The target, a HicB-like antitoxin domain-containing protein from a toxin-antitoxin system, had this sequence: MRLVSYTAVFDDSLNNKGEYTVTFPDVAGVVTDGNSFTEAIQNAQEALGLMLYDREELPKVTDQKTIEKANPDKLVTTIATDLDVIKNDVKEVSVKKNTRIPADLAKAAEEKGINFSAVLTEALKKELAKS

The starting design, a 91-residue helical minibinder, had this sequence: MKELVEALVERFEREGKEVVEYLIEKYEGVNDELIALLERLVRRSANRLRSILEEAAKTKTPEEVEAVAEYKMEKKFEFLENVVIDKLSQQ

Predicted starting complex, target first:
Amino acid sequence: MRLVSYTAVFDDSLNNKGEYTVTFPDVAGVVTDGNSFTEAIQNAQEALGLMLYDREELPKVTDQKTIEKANPDKLVTTIATDLDVIKNDVKEVSVKKNTRIPADLAKAAEEKGINFSAVLTEALKKELAKS
Amino acid sequence: MKELVEALVERFEREGKEVVEYLIEKYEGVNDELIALLERLVRRSANRLRSILEEAAKTKTPEEVEAVAEYKMEKKFEFLENVVIDKLSQQ
């Protein structure tokens, strides 16, 4: 668990009523939106984590009151995310790898309903853990 | 209106694929893992766009729904490029 929090600014001035564009003063490059405050918070939590999950050094954290004073006409709230949850979600992104296995083994595995990708994934994890 | 929303989501998915290809061409070092992440982000963004447009369709005209879609697509594509820039700077 690697919980972090940053304060987000919700800007509805360029949006239809009830829509927000969300940015983080302390985290450059994060931009998202939502059709409601709740949706905008949810999307901002994910976007924040996607930008930060693999950073070794995290941006400074400016307190919410300071950001509120700088943005008096906008909704401001602090958003927390678990960078380890985001990191694990990103690790589930898979790539296609072509391989060859003996035909009789492939047929026997298919007849048993074995999930080839699941078995390969576990085997690779075990091999990588040996290092 | 349901047809319009689905057409706009399909347009976003098509344009998202084109944006990913553009980013691969524009930036050196976009590897298979980053490509897979970008493709996943496009799919997630398409689901979010559908939800946004379905909500907008309850009260807005077709022209207004299209305008919402175009604005949201621009922001989602901007984030894709920002992710690429950030991840490549860490390599």

The site combined a nonpolar patch around target Leu50 and Met51 with a loop and strand running from Gly29 to Gly34, and a helical stretch bearing Val90, Val93 and Lys97. Acidic target residues, including Asp33, Glu39, Glu46 and Asp54, were scattered across it. The binder presented its second and third helices to this surface. Every structure and outcome described here was computed by a model, and none was measured experimentally.

The variant p.Arg44Lys left predicted binding essentially unchanged from the starting design. Arg44, in the binder's second helix, had formed salt bridges with target Glu46 and Asp89. Lysine preserved the positive charge, but the variant could not be placed reliably on the target, so the fate of those bridges was uncertain. Arginine was retained.

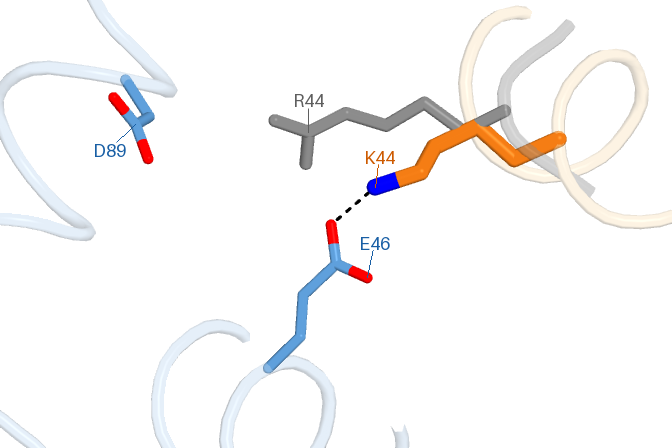
The change p.Arg44Lys, with the old side chain in gray, the new one in orange, and target Glu46 and Asp89 in blue. Each close-up shows one of several predicted models, with close polar atoms joined by dashes; a bond that most other predictions lack is treated as absent in the text.

With p.Arg40Gln, predicted binding again stayed about level. In the second helix, Arg40 had donated a hydrogen bond to the backbone of target Asp89. Glutamine instead rested against target Val93, while binder Arg44 gained packing against target Glu46. These contacts may have offset one another, and the change was not kept.

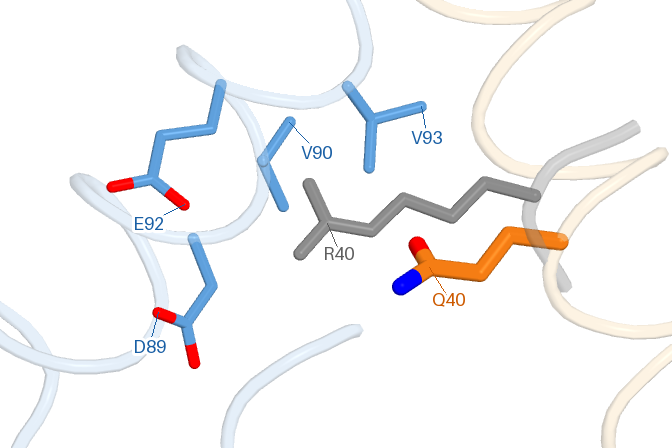
The change p.Arg40Gln beside target Asp89, Val90, Glu92 and Val93.

The change p.Val83Leu produced a far better predicted binder. Valine, in the third helix, had made no consistent contact with the target, whereas leucine reached both Leu50 and Met51. Binder Phe79 also gained contact with target Val30, although binder Lys72 lost its packing against target Asp33. One extra carbon probably let the side chain cover nonpolar surface that valine was too short to reach. This became the best design so far.

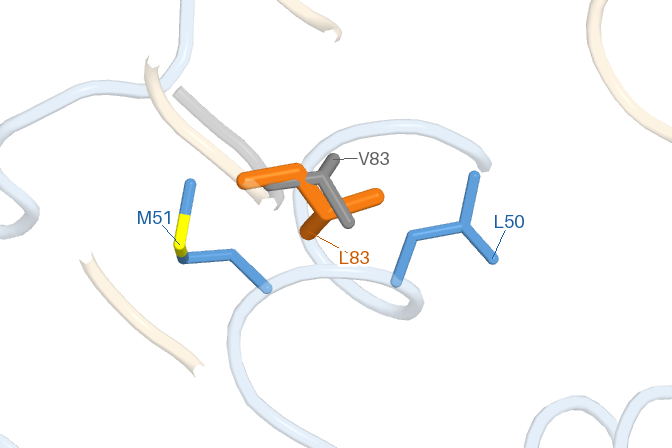
The change p.Val83Leu with target Leu50 and Met51, the earlier binder superimposed on the new pose.

On that background, p.Lys75Glu reduced predicted binding. Lys75, in the third helix, had lain against target Thr21 and Asp33. Glutamate kept both contacts and added a hydrogen bond to Thr21, but it brought a negative charge close to Asp33. Repulsion between the carboxylates plausibly outweighed the new bond, and lysine stayed.

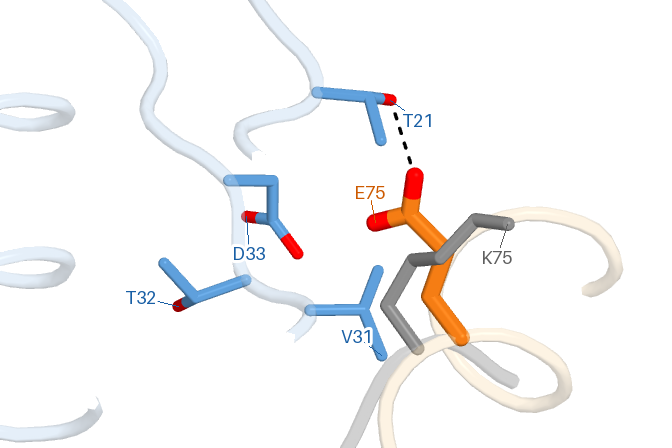
The change p.Lys75Glu near target Thr21, Val31, Thr32 and Asp33.

Predicted binding was improved by p.Arg40Tyr + p.Ser51Glu, both in the second helix. In the best design so far, Arg40 had engaged target Asp89 through a salt bridge and a backbone hydrogen bond, and had also touched Val93. Tyrosine kept only the Val93 contact, and binder position 51 had no persistent partner as either serine or glutamate. The contacts therefore did not explain the gain, and neither change could be credited alone. Both were carried forward.

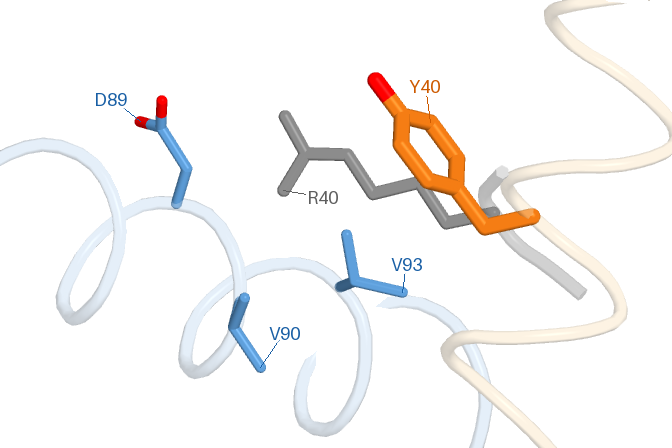
The change p.Arg40Tyr alongside target Asp89, Val90 and Val93.

The modelled interface deteriorated sharply with p.Lys75Met + p.Asn82Arg, both in the third helix. Methionine lay against target Thr32 and Asp33, giving up lysine's contact with Thr21. Arginine touched target Gly29 and Val31 but lacked the hydrogen bond that Asn82 had made to the Gly29 backbone. Binder Glu78 and Phe79 also lost their respective contacts with target Val31 and Val30, and binder Lys60 lost a salt bridge to target Glu19. The long arginine may have disturbed the fit against this loop, though the two changes could not be separated. Neither was kept.

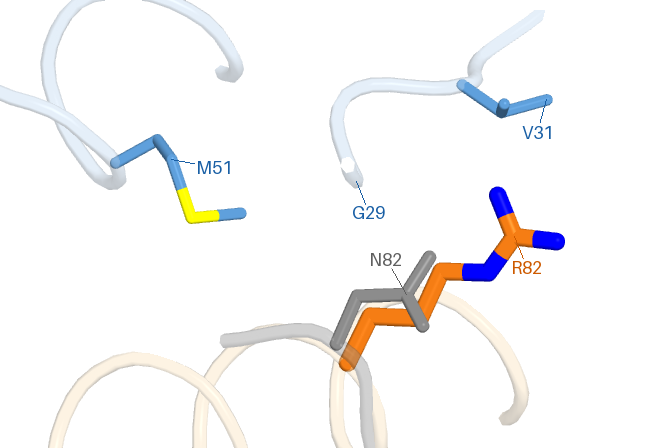
The change p.Asn82Arg with target Gly29, Val31 and Met51.

The variant p.Lys87Phe was a far poorer predicted binder. Near the end of the third helix, Lys87 had hydrogen-bonded to the backbone of target Leu50 and Met51, lain along Tyr53 and Asp54, and formed a salt bridge with Asp54. A phenyl ring could supply neither the hydrogen bonds nor the charge, which probably accounted for the loss. No dependable arrangement of the complex emerged for this variant, and it was dropped.

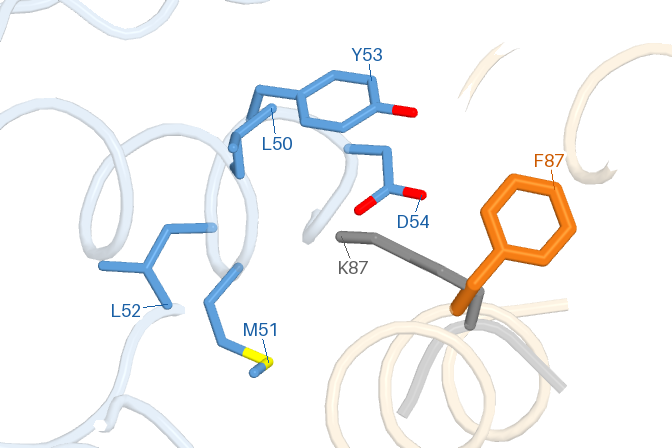
The change p.Lys87Phe, overlaid on the earlier design's pose, with target residues Leu50 through Asp54.

Introducing p.Ala36Ile made little difference to predicted binding. Alanine, in the second helix, had touched target Lys97, and the larger isoleucine reached Val93 as well. However, the salt bridge between binder Glu39 and target Lys97 disappeared, perhaps cancelling the benefit of the extra packing. Alanine remained.

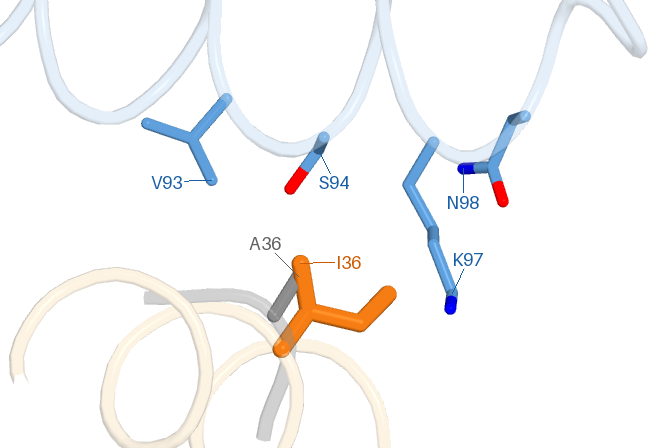
The change p.Ala36Ile beside target Val93, Ser94, Lys97 and Asn98.

Predicted binding was greatly reduced by p.Glu39Tyr + p.Lys72Glu. In the second helix, binder Glu39 had paired with target Lys97, whereas tyrosine found no lasting partner. In the third, Lys72 had formed salt bridges with target Asp33 and Glu39 and a hydrogen bond with Asn35. Glutamate lost these and set its own negative charge near Asp33. Both changes removed favorable charge pairing, so either could have contributed, and both were discarded.

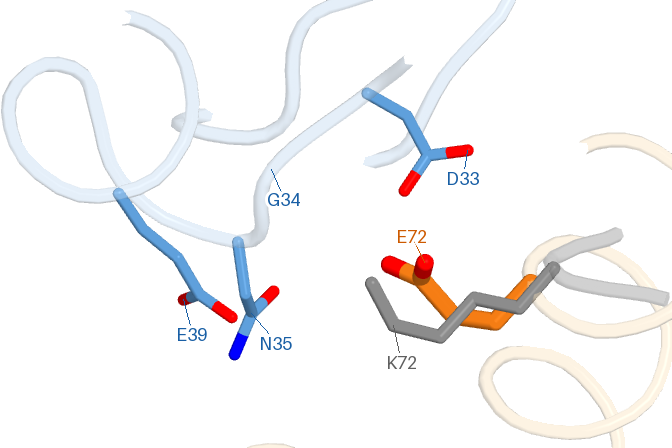
The change p.Lys72Glu near target Asp33, Gly34, Asn35 and Glu39.

After p.Tyr40Ala, the modelled interface was about as good as before. Alanine still touched target Val93, and binder Arg44 gained a salt bridge with target Asp89. The aromatic ring thus seemed dispensable, a caution against attributing the earlier paired gain to it. With no advantage from alanine, Tyr40 stayed.

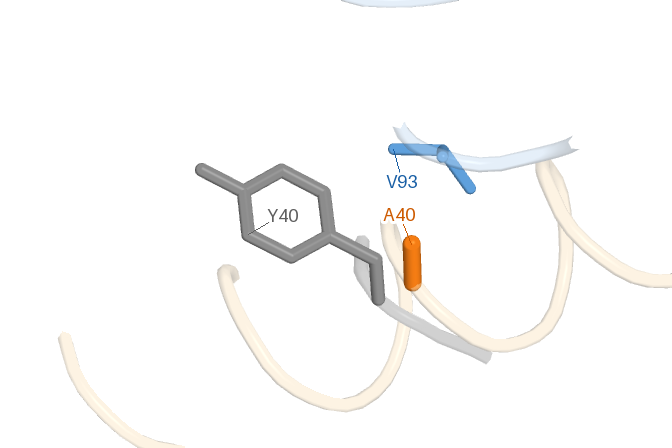
The change p.Tyr40Ala with target Val93.

The change p.Asp86Ser left predicted binding roughly unchanged. Asp86, in the third helix, had rested on target Met51 and formed a salt bridge with Arg55, at the cost of sitting near the like-charged Asp54. Serine kept the Met51 contact and hydrogen-bonded to Arg55. Removing an attraction and a repulsion together apparently came out even, and aspartate was retained.

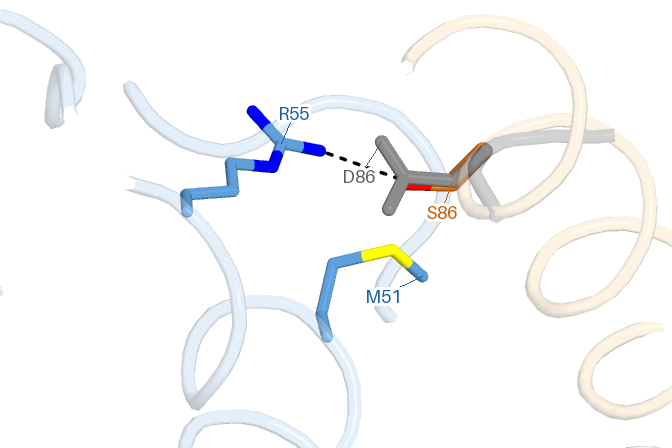
The change p.Asp86Ser alongside target Met51 and Arg55.

A much poorer predicted binder resulted from p.Lys75Gln. Glutamine stayed against target Asp33 but lost lysine's contact with Thr21, and the salt bridge from binder Lys60 to target Glu19 disappeared. A neutral amide may have surrendered the benefit of positive charge near Asp33 without offering nonpolar packing in return, though the contacts did not fully explain why it fared worse than glutamate. The variant was set aside.

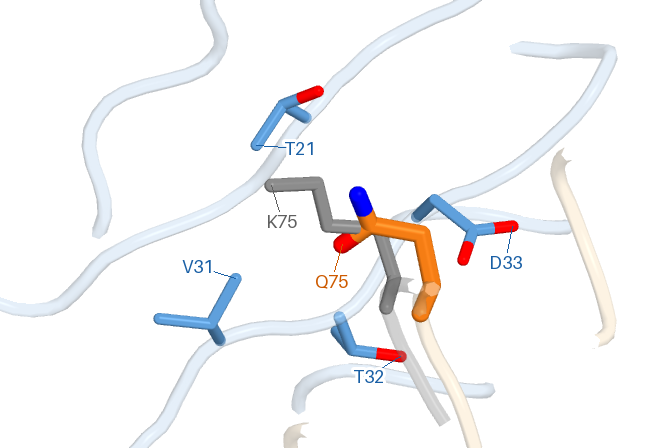
The change p.Lys75Gln with target Thr21, Val31, Thr32 and Asp33.

With p.Lys75Ile, the modelled interface improved. Where lysine had touched target Thr21 and Asp33, isoleucine lay along Val31, Thr32 and Asp33. Of the residues tried here, it alone packed against Val31, suggesting that a branched nonpolar side chain fitted this stretch well enough to make the charge unnecessary. Other contacts shifted too. Target Glu39 exchanged its salt bridge with binder Lys72 for one with Arg48, and binder Glu33 and Ile52 gained contact with target Val90 and Asn35, respectively. Binder Lys87 left target Tyr53, and the Lys60 bridge to target Glu19 was again lost, evidently without preventing a gain. This became the best design so far.

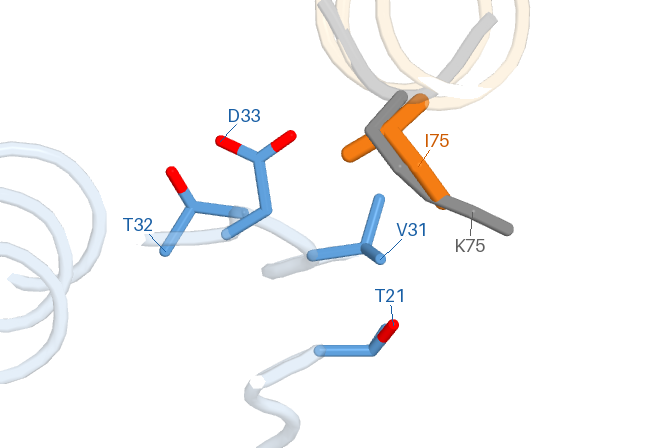
The change p.Lys75Ile beside target Thr21, Val31, Thr32 and Asp33.

The change p.Lys87Tyr reduced predicted binding severely. Tyrosine only grazed target Asp54, replacing neither lysine's salt bridge to that residue nor its hydrogen bonds to the Leu50 and Met51 backbone. Binder Lys76 also lost a salt bridge with target Asp33. Together with the phenylalanine result, this suggested that the site needed a flexible, positively charged donor, for which a hydroxyl on a rigid ring was no substitute. Lys87 was kept.

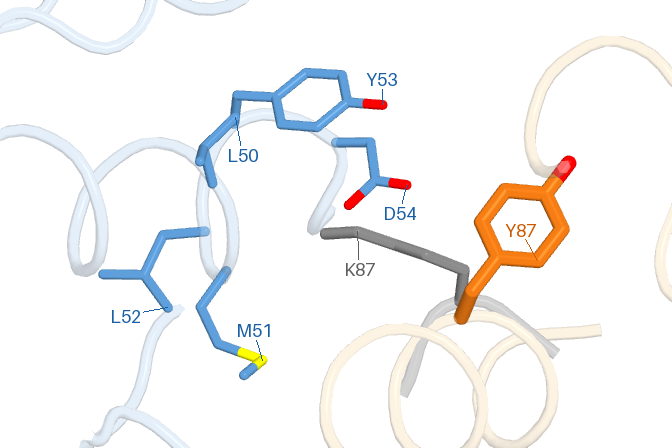
The change p.Lys87Tyr near target residues Leu50 through Asp54.

The variant p.Gln90Asn was a comparable predicted binder. At the tip of the third helix, glutamine had only brushed target Asp54 and Arg55, and the shorter asparagine brushed Arg55 alone. Such marginal contacts probably contributed little, and the change was not adopted.

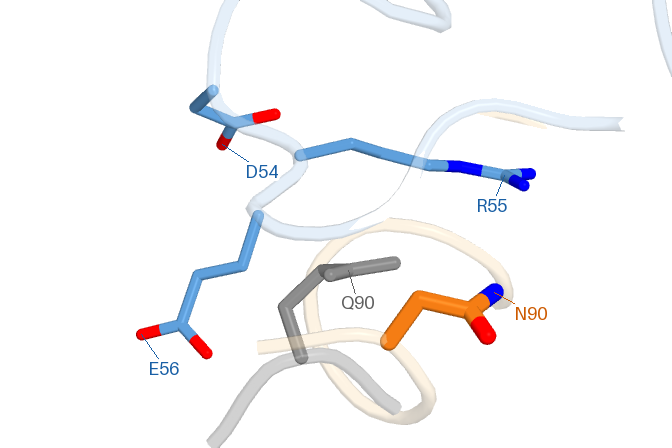
The change p.Gln90Asn with target Asp54, Arg55 and Glu56.

Predicted binding was effectively unchanged by p.Asp32Glu. Neither acid at this second-helix position held a stable contact with the target, so lengthening the side chain appeared to offer nothing. Aspartate remained.

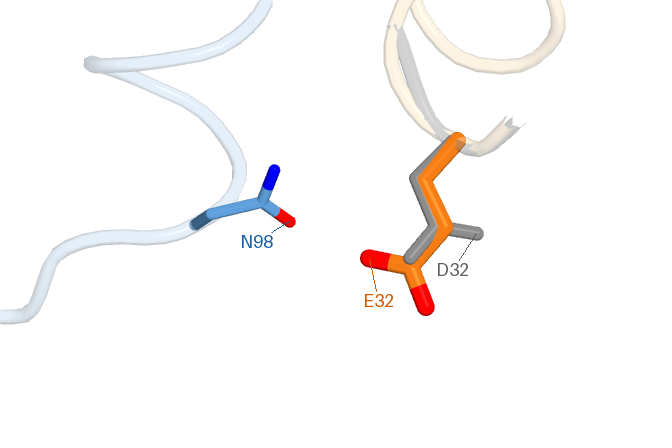
The change p.Asp32Glu with target Asn98.

Combining p.Val20Ile + p.Asp32Glu gave a poorer predicted binder. Position 20, in the binder's first helix, had no regular target contact before or after, and Glu32 only skimmed target Lys97. Elsewhere, binder Glu33 and Leu37 lost their packing against target Val90 and Leu50, respectively, and binder Arg48 switched from target Glu39 to Glu46. Because p.Asp32Glu alone had been neutral, the loss pointed to Ile20 or to the combination, perhaps through altered packing among the binder's helices. The pair was not kept.

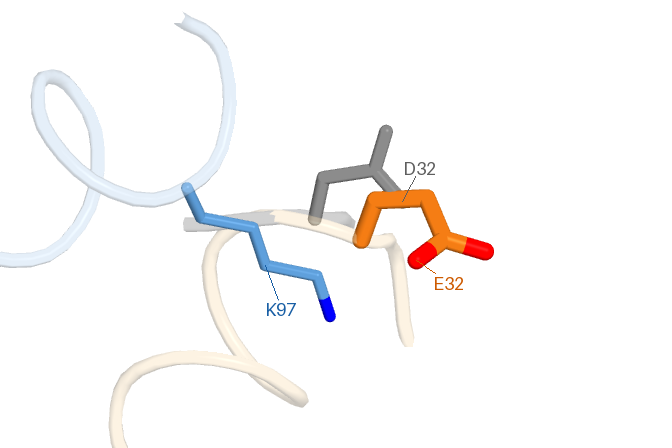
The change p.Asp32Glu with target Lys97.

The best design overall carried p.Arg40Tyr + p.Ser51Glu + p.Lys75Ile + p.Val83Leu. It was a far better predicted binder than the starting design, and its interface was modelled with confidence. Its sequence was: MKELVEALVERFEREGKEVVEYLIEKYEGVNDELIALLEYLVRRSANRLREILEEAAKTKTPEEVEAVAEYKMEIKFEFLENLVIDKLSQQ

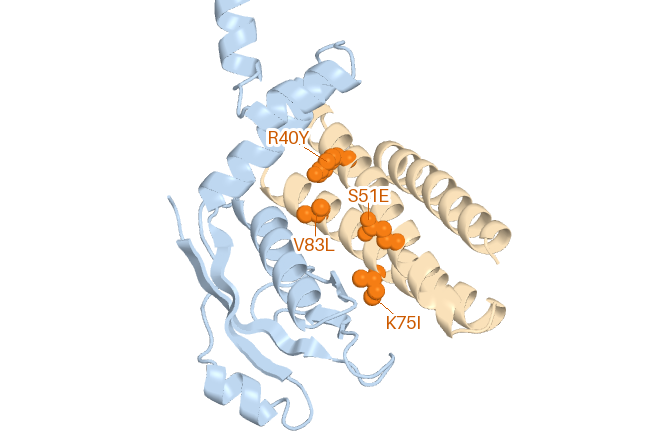
The whole final complex, with the target in pale blue, the binder in pale orange, and the side chains that differ from the start as orange spheres.

The predictions favored a binder whose third helix combined close nonpolar packing with well-placed positive charge. Leucine at binder position 83 joined Phe79 in covering target Leu50 and Met51, and isoleucine at 75 followed target Val31 through Asp33. Lysine at 87 supplied backbone hydrogen bonds and a partner for target Asp54. The predictions also supported keeping binder Lys72 opposite target Asp33, Asn82 at the target Gly29 backbone and Glu39 opposite target Lys97, although these were altered only in paired changes. Binder positions 32, 36, 40, 86 and 90 tolerated the single changes tried. The choices to avoid were aromatic residues at 87, glutamate or glutamine at 75 and, more tentatively, other acids facing target Asp33 or added bulk at binder position 20.